# Shaping a minibinder against a helix-turn-helix regulator

A phenylalanine stands out on one helix of the target, a helix-turn-helix transcriptional regulator from Lactobacillales, amid a mostly hydrophobic patch edged by charged side chains. Our starting design is a 94-residue minibinder modelled against this patch. Every structure and outcome below is computed rather than measured, with effects judged by comparing predicted interfaces.

Target: MTINIERLDILIDERSSKAKVAKEIGIDRSTFYRKLKGQGRGFSIEEAQKIAESVPLSNQEAIEIFFGKKVAKTLLVKKVEEVG

Starting design: SAEELREMLESAIEAALEEALGEDDSSKAAVRRLFQNVWKAAAKVIDDYIENAPGLSESAKRRLRTLRNKIEKGDIFFDTEDILDLAERILENA

Predicted structure:
Amino acid sequence: MTINIERLDILIDERSSKAKVAKEIGIDRSTFYRKLKGQGRGFSIEEAQKIAESVPLSNQEAIEIFFGKKVAKTLLVKKVEEVG
Amino acid sequence: SAEELREMLESAIEAALEEALGEDDSSKAAVRRLFQNVWKAAAKVIDDYIENAPGLSESAKRRLRTLRNKIEKGDIFFDTEDILDLAERILENA
């Protein structure tokens, strides 16, 4: 499980709905719910892009959600080095 | 080597993401460019590796080209860890 599904789930409900996002990105609702639970293979590159557009997500939010484990660590280390 | 390709991919993806953080982060066009630029950068690294790495078998080159094409088409499941692991497995099993 490599994406921040908890944050994505919260933002979808705050800004849109799971049903609306699934419709806009063109996938079946049950498939969308399974992917949000971390089941199966997760989202395709195209699906992730469409989710980010549909919710909508900012660049920072999309990075934190879909790339977050690595990018968050890298950016935190980089910020500490600049301050120090 | 498999580790070298992994590091090249990680570095290119991180650079593209860092560049995107310096842009307008609220528009649909910005988010679209983020995803397009990240995966274009990854595809370029794979191409550069195929062209420049010594000792790659033709089978490994073909598998890497297939991976590269899937990335560009968006025809692969989104999980940067899986993409990196797949590239490593191609090289380890070649």

The phenylalanine is the target's Phe67. The binder approaches it with helices 1 and 2 and the loop leading into helix 4. Each mutant is built from the running best and compared with it. Replaced residues always belong to the binder, and the partners they touch belong to the target.

## Glu18Phe and Phe35Tyr

Glu18, in helix 1, forms a salt bridge with Lys78, while Phe35, in helix 2, lies among Ala48, Gln49, Ala52, Phe66 and Phe67. This mutant's predicted binding is weaker than that of the running best.

The binder shifts, and Phe18 meets Leu75, Lys78 and Glu82 without a salt bridge. Tyr35 keeps Phe67 and hydrogen-bonds to the Phe66 backbone but leaves its other partners. Either loss could be responsible.

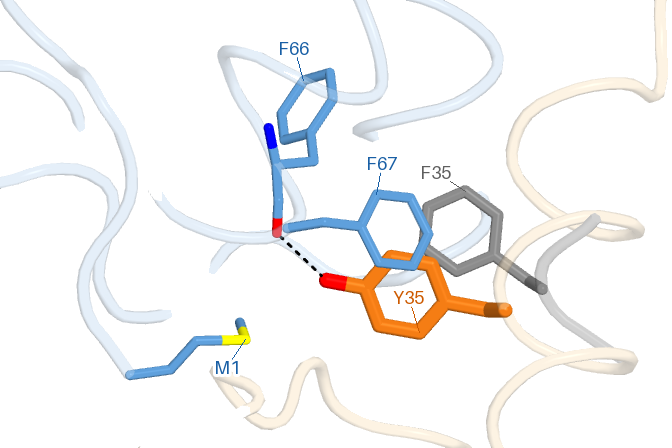
Phe35Tyr near target Phe66 and Phe67, with the old binder laid onto the new pose, the old side chain gray, the new one orange and target residues blue. Dashes in these pictures mark polar contacts in a single prediction; some don't hold up in repeat predictions, and the text doesn't count them.

## Leu34Glu and Gly74Ser

Leu34, in helix 2, rests against Asn59 and Ile63; Gly74, in the loop, grazes Ser44, Ile45 and Glu46. With both replaced, predicted binding deteriorates.

The pose moves, leaving Glu34 only brushing Ile63 and Ser74 brushing Ile45. A carboxylate is probably a poor partner for isoleucine, although the serine may contribute.

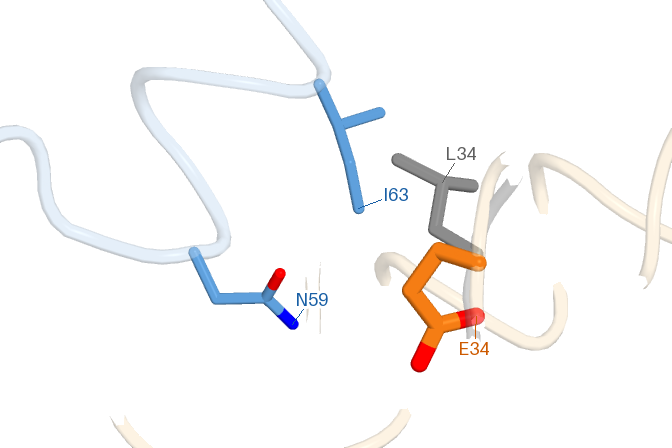
Leu34Glu beside target Asn59 and Ile63, with the old binder laid onto the new pose.

## Val38Glu and Ile76Tyr

Val38, in helix 2, touches Phe67, and Ile76, in the loop, meets Ile45 through both packing and a backbone hydrogen bond. The prediction classes this mutant as strongly affinity-reducing.

No reliable placement emerges. A charge against Phe67 or a bulky ring beside Ile45 could each be disruptive.

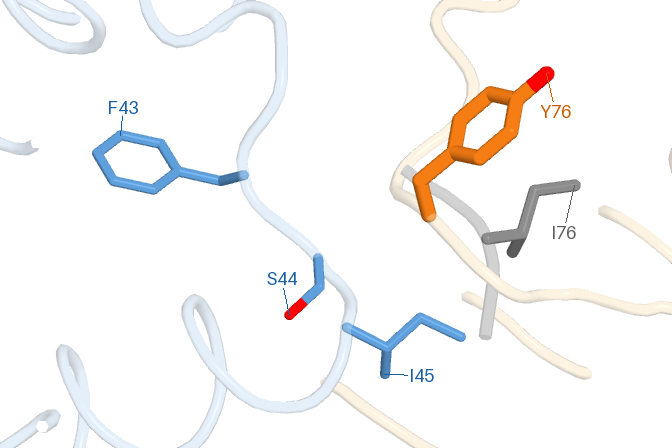
Ile76Tyr with target Phe43, Ser44 and Ile45.

## Val38Ile and Phe77Trp

Val38 contacts Phe67, while the loop's Phe77 leans on Arg41. Enlarging both leaves modelled binding essentially unaltered.

Each new side chain keeps the same partner, suggesting room for modest growth that preserves chemical character. The starting design remains the running best.

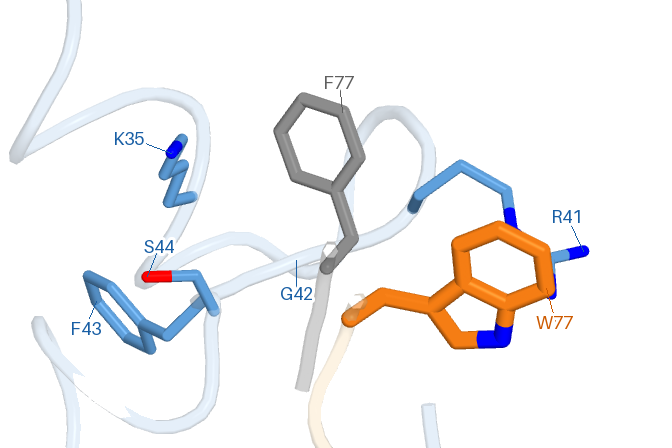
Phe77Trp near target Arg41, Gly42 and Phe43.

## Leu21Tyr and Ile71Thr

Leu21, in helix 1, contacts Gln60, Ile63 and Leu75; Ile71, in helix 3, just reaches Ile45. Following these replacements, the binder is expected to hold about as tightly as the running best.

Tyr21 adds Ala72 and hydrogen bonds to Gln60 and Glu64, while Thr71 stays marginal. Those bonds may merely repay the cost of displacing water. Neither replacement is kept.

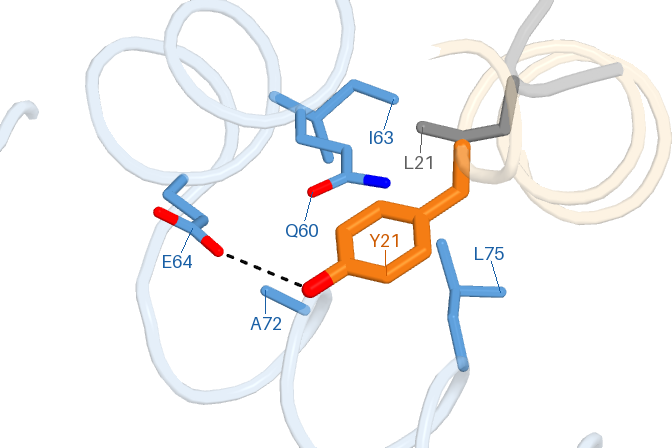
Leu21Tyr among target Gln60, Ile63, Glu64, Ala72 and Leu75.

## Ala20Val and Phe35Pro

Ala20, in helix 1, hydrogen-bonds through its backbone to Asn59, and Phe35 spans the patch from Ala48 to Phe67. Together the replacements sharply decrease predicted affinity.

The model finds no convincing arrangement. Proline removes the aromatic ring and cannot donate a helical hydrogen bond, making it the likelier cause, though valine is not tested separately.

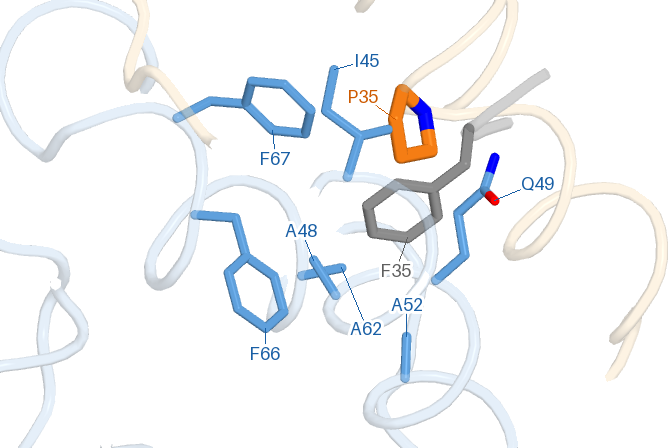
Phe35Pro with target Ala48, Gln49, Ala52, Phe66 and Phe67.

## Ile76Ala and Phe77Tyr

These loop neighbours touch Ile45 and Arg41, respectively. The mutant's computed binding is stronger than that of the running best, and both replacements are carried forward.

Ala76 keeps its packing and backbone bond with Ile45, and Tyr77 stays on Arg41. Elsewhere, binder Ile71 settles against Ile45, and binder Val31 and Arg32 against Glu53. A smaller residue at 76 may allow closer seating, but the two effects cannot be separated.

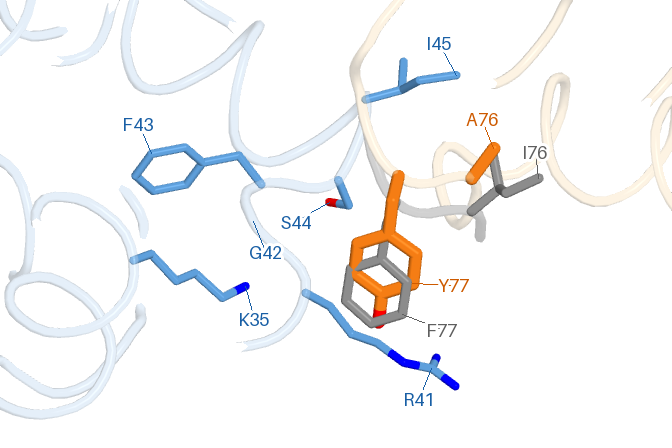
Ile76Ala and Phe77Tyr alongside target Arg41 and Ile45.

## Ala30Asn and Val31Leu

In helix 2, Ala30 skims Asn59, and Val31 contacts Ala52 and Glu53. For this mutant, modelled binding deteriorates.

Asn30 remains peripheral and Leu31 reaches Leu57 as well, but the packing of binder Arg32 and Ile71 just gained is lost. The longer leucine may nudge the binder from its seat.

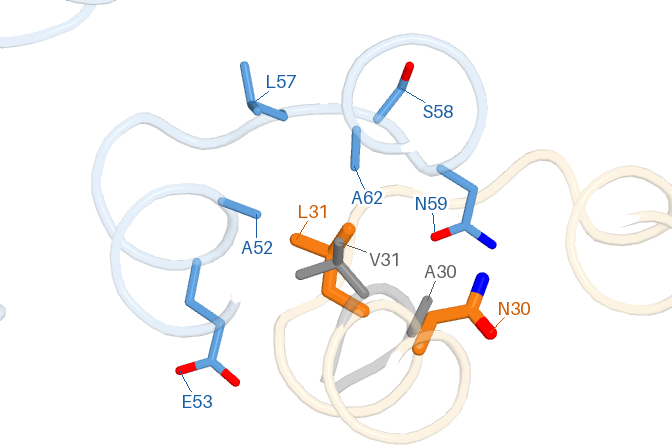
Ala30Asn and Val31Leu near target Ala52, Glu53, Leu57 and Asn59.

## Phe78Ala

The loop's Phe78 touches Ile3, Ser44, Ile45, Ala48, Phe66 and Phe67, and forms a backbone hydrogen bond with Phe43. The replacement is predicted to be affinity-enhancing, and this mutant becomes the running best.

Ala78 retains only the backbone bond and the Ile45 contact. Lost contacts do not explain a gain; perhaps the ring crowds the site. Because the replacement stands alone, it shows that a well-surrounded side chain can be dispensable in the model.

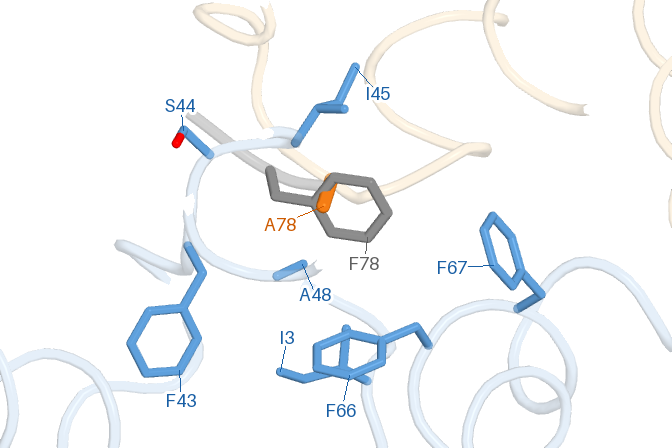
Phe78Ala with target Ile3, Phe43, Ile45, Phe66 and Phe67.

## Glu14Tyr

Glu14, in helix 1, now lies against Leu75. Replacing it does not appreciably alter predicted binding.

Tyr14 touches Val71 instead, and binder Thr80 loses Phe67. The ring seems to offer no net advantage at this edge, and it is not retained.

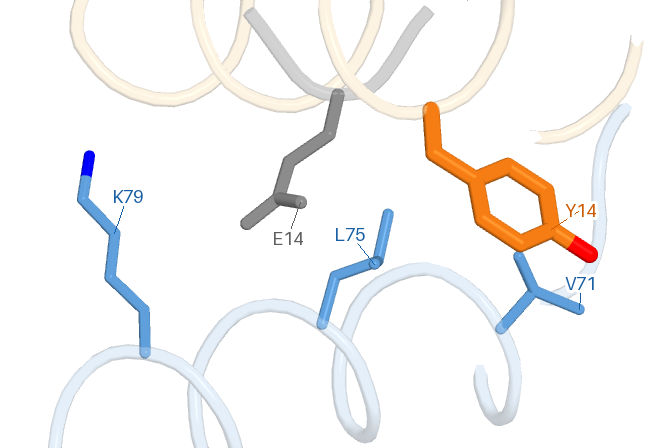
Glu14Tyr near target Val71, Leu75 and Lys79.

## Glu14Asn and Phe35His

Glu14 borders Leu75, and Phe35 still covers its patch around Ala48 and Phe67. After these replacements, the binder is expected to hold less tightly.

Asn14 hardly reaches Val71, while His35 keeps the phenylalanine's partners except Phe66. A smaller, more polar ring plausibly suits this hydrophobic surface less well, though Asn14 may share the cost.

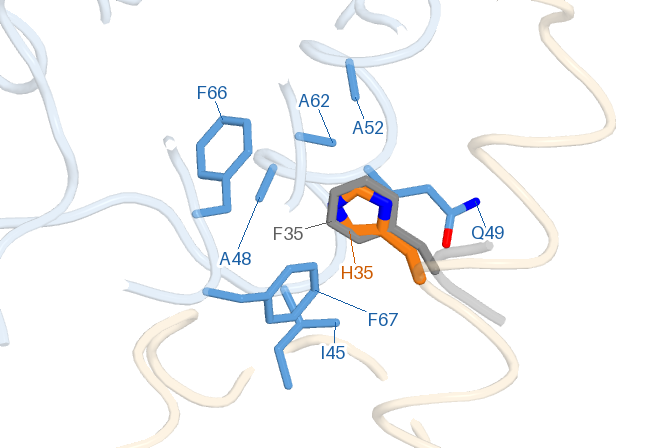
Phe35His among target Ala48, Gln49, Ala52, Phe66 and Phe67.

## Leu34Phe and Phe35Ser

Leu34 covers Asn59 and Ile63, next to the broad footprint of Phe35. Changing the pair greatly decreases computed affinity.

Phe34 extends to Phe67, but Ser35 retains only Gln49, to which it hydrogen-bonds. Apparently neither that bond nor a neighbouring ring makes up for the vacated surface.

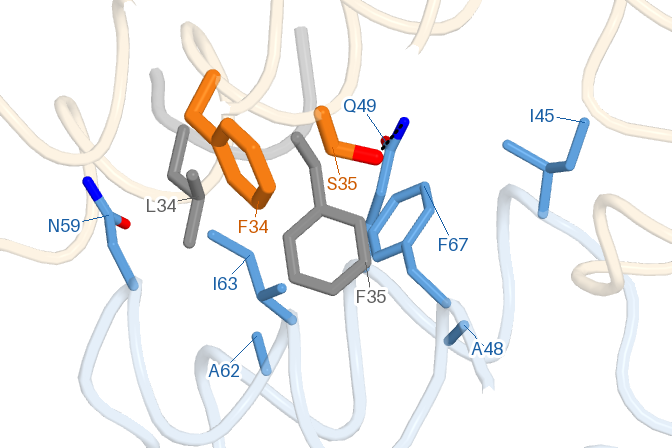
Leu34Phe and Phe35Ser with target Gln49, Asn59, Ile63 and Phe67.

## Tyr77Leu

In the running best, the loop's Tyr77 rests on Gly42. The mutant's predicted binding is on par with that of its parent.

Leu77 makes the same contact, suggesting that an aromatic ring is unnecessary here. Tyrosine stays.

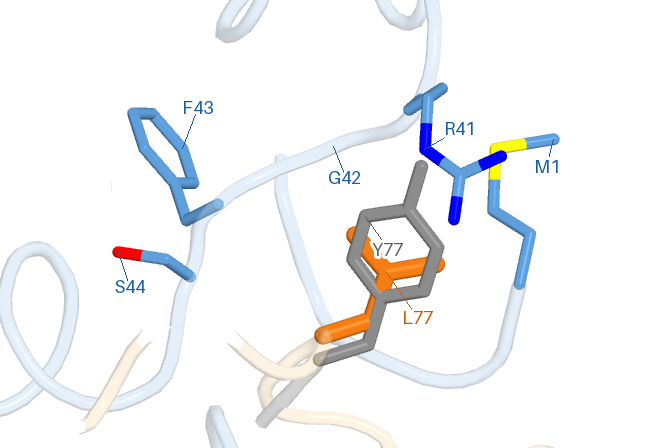
Tyr77Leu beside target Arg41, Gly42 and Phe43.

## Val31Arg and Val38Phe

Val31 touches Ala52 and Glu53 and makes a backbone hydrogen bond to Asn59; Val38 meets Phe67. With both replaced, predicted binding deteriorates severely.

Arg31 trades those contacts for a hydrogen bond to the Leu57 backbone, and Phe38 adds Ile45. Binder Leu17 loses Ile63, and binder Lys28 and Arg32 lose Glu53. One or both large side chains probably disturb the fit of the helices.

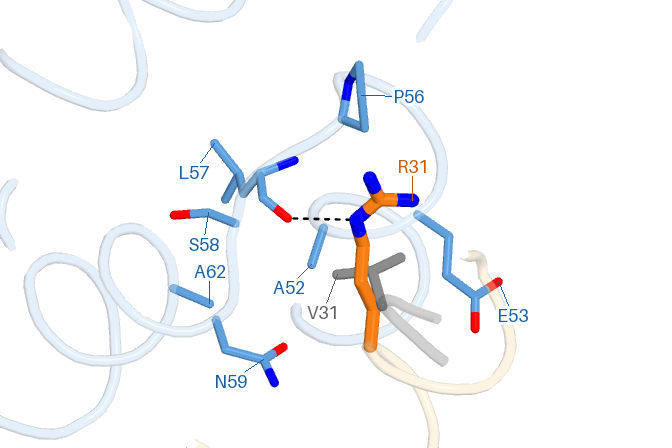
Val31Arg near target Ala52, Glu53, Leu57 and Asn59.

## Glu14Phe and Asp79Phe

Glu14 contacts Leu75, while the loop's Asp79 lies against Thr2 and hydrogen-bonds to it. The mutant is classed as affinity-reducing in the prediction.

Phe14 spreads over Val71, Thr74 and Leu75, and Phe79 over Thr2, Ile3, Gly40 and Arg41. However, the hydrogen bond disappears, as does the packing of binder Ala78 and Thr80. Since tyrosine is tolerated at 14, position 79 is the likelier source.

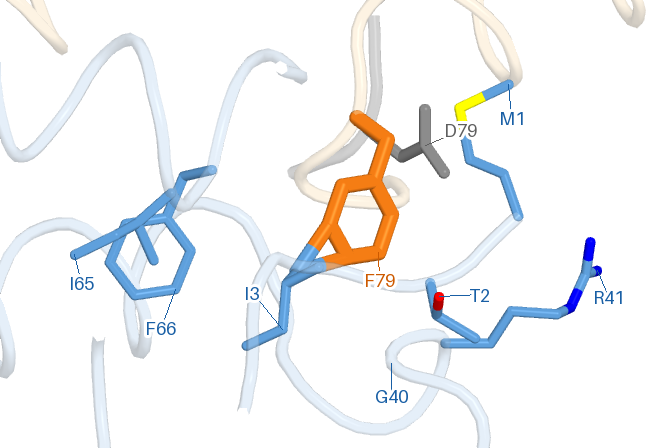
Asp79Phe among target Thr2, Ile3, Gly40 and Arg41.

## Glu7Tyr and Tyr77Pro

Glu7, in helix 1, has no consistent partner, and Tyr77 touches Gly42. These replacements boost predicted binding, and both are kept.

Tyr7 also lacks a steady partner, and Pro77 only skims Phe43, Ser44 and Ile45, while binder Asp79 gains Ile3. The contacts explain little. Proline may stiffen the loop in a useful shape, but neither replacement is isolated.

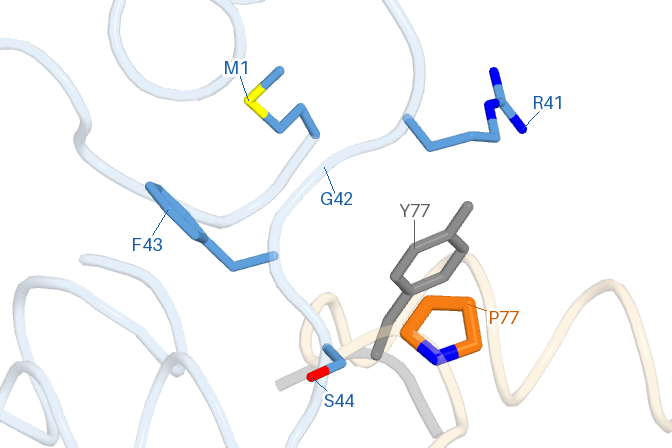
Tyr77Pro near target Gly42, Phe43 and Ser44.

## The resulting design

The best design overall carries Glu7Tyr, Ile76Ala, Phe77Pro and Phe78Ala. Its interface is confidently modelled, and its predicted binding is far better than the starting design's.

Final design: SAEELRYMLESAIEAALEEALGEDDSSKAAVRRLFQNVWKAAAKVIDDYIENAPGLSESAKRRLRTLRNKIEKGDAPADTEDILDLAERILENA

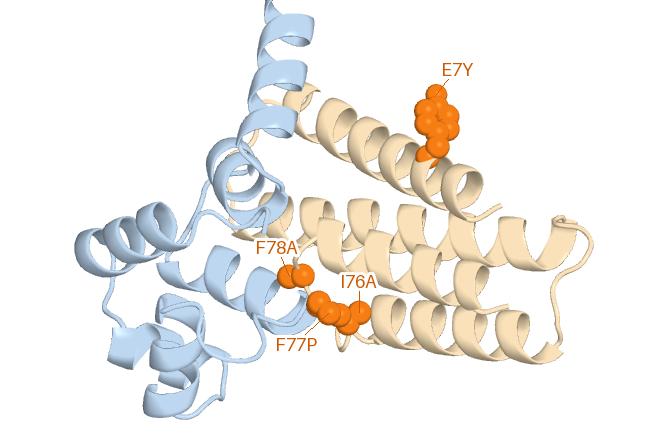
The final complex, with the target pale blue, the binder pale orange and side chains that differ from the start as orange spheres.

## What this target asks of a binder

The predictions favor hydrophobic helical side chains over the target's Ile45, Ile63 and Phe67. Binder Leu17, Leu21, Leu34, Phe35, Val38 and Trp39 supply this cover, although Leu17 and Trp39 are never varied. Phenylalanine appears best at 35, leucine suits 34, and compact, branched residues suit 31 and 38. Every mutant that replaces Phe35, adds charge at 34 or 38, or enlarges Val31 fares worse, though each carries a second replacement.

In the loop, the predictions favor small side chains and backbone hydrogen bonds: binder Gly74, Ala76 and Ala78 bond along the target's Phe43 to Glu46, proline fits at 77, and Asp79 bonds to the target's Thr2. Bulky rings are best avoided at 78 and probably at 76 and 79, and extra contacts alone are a poor guide to predicted affinity.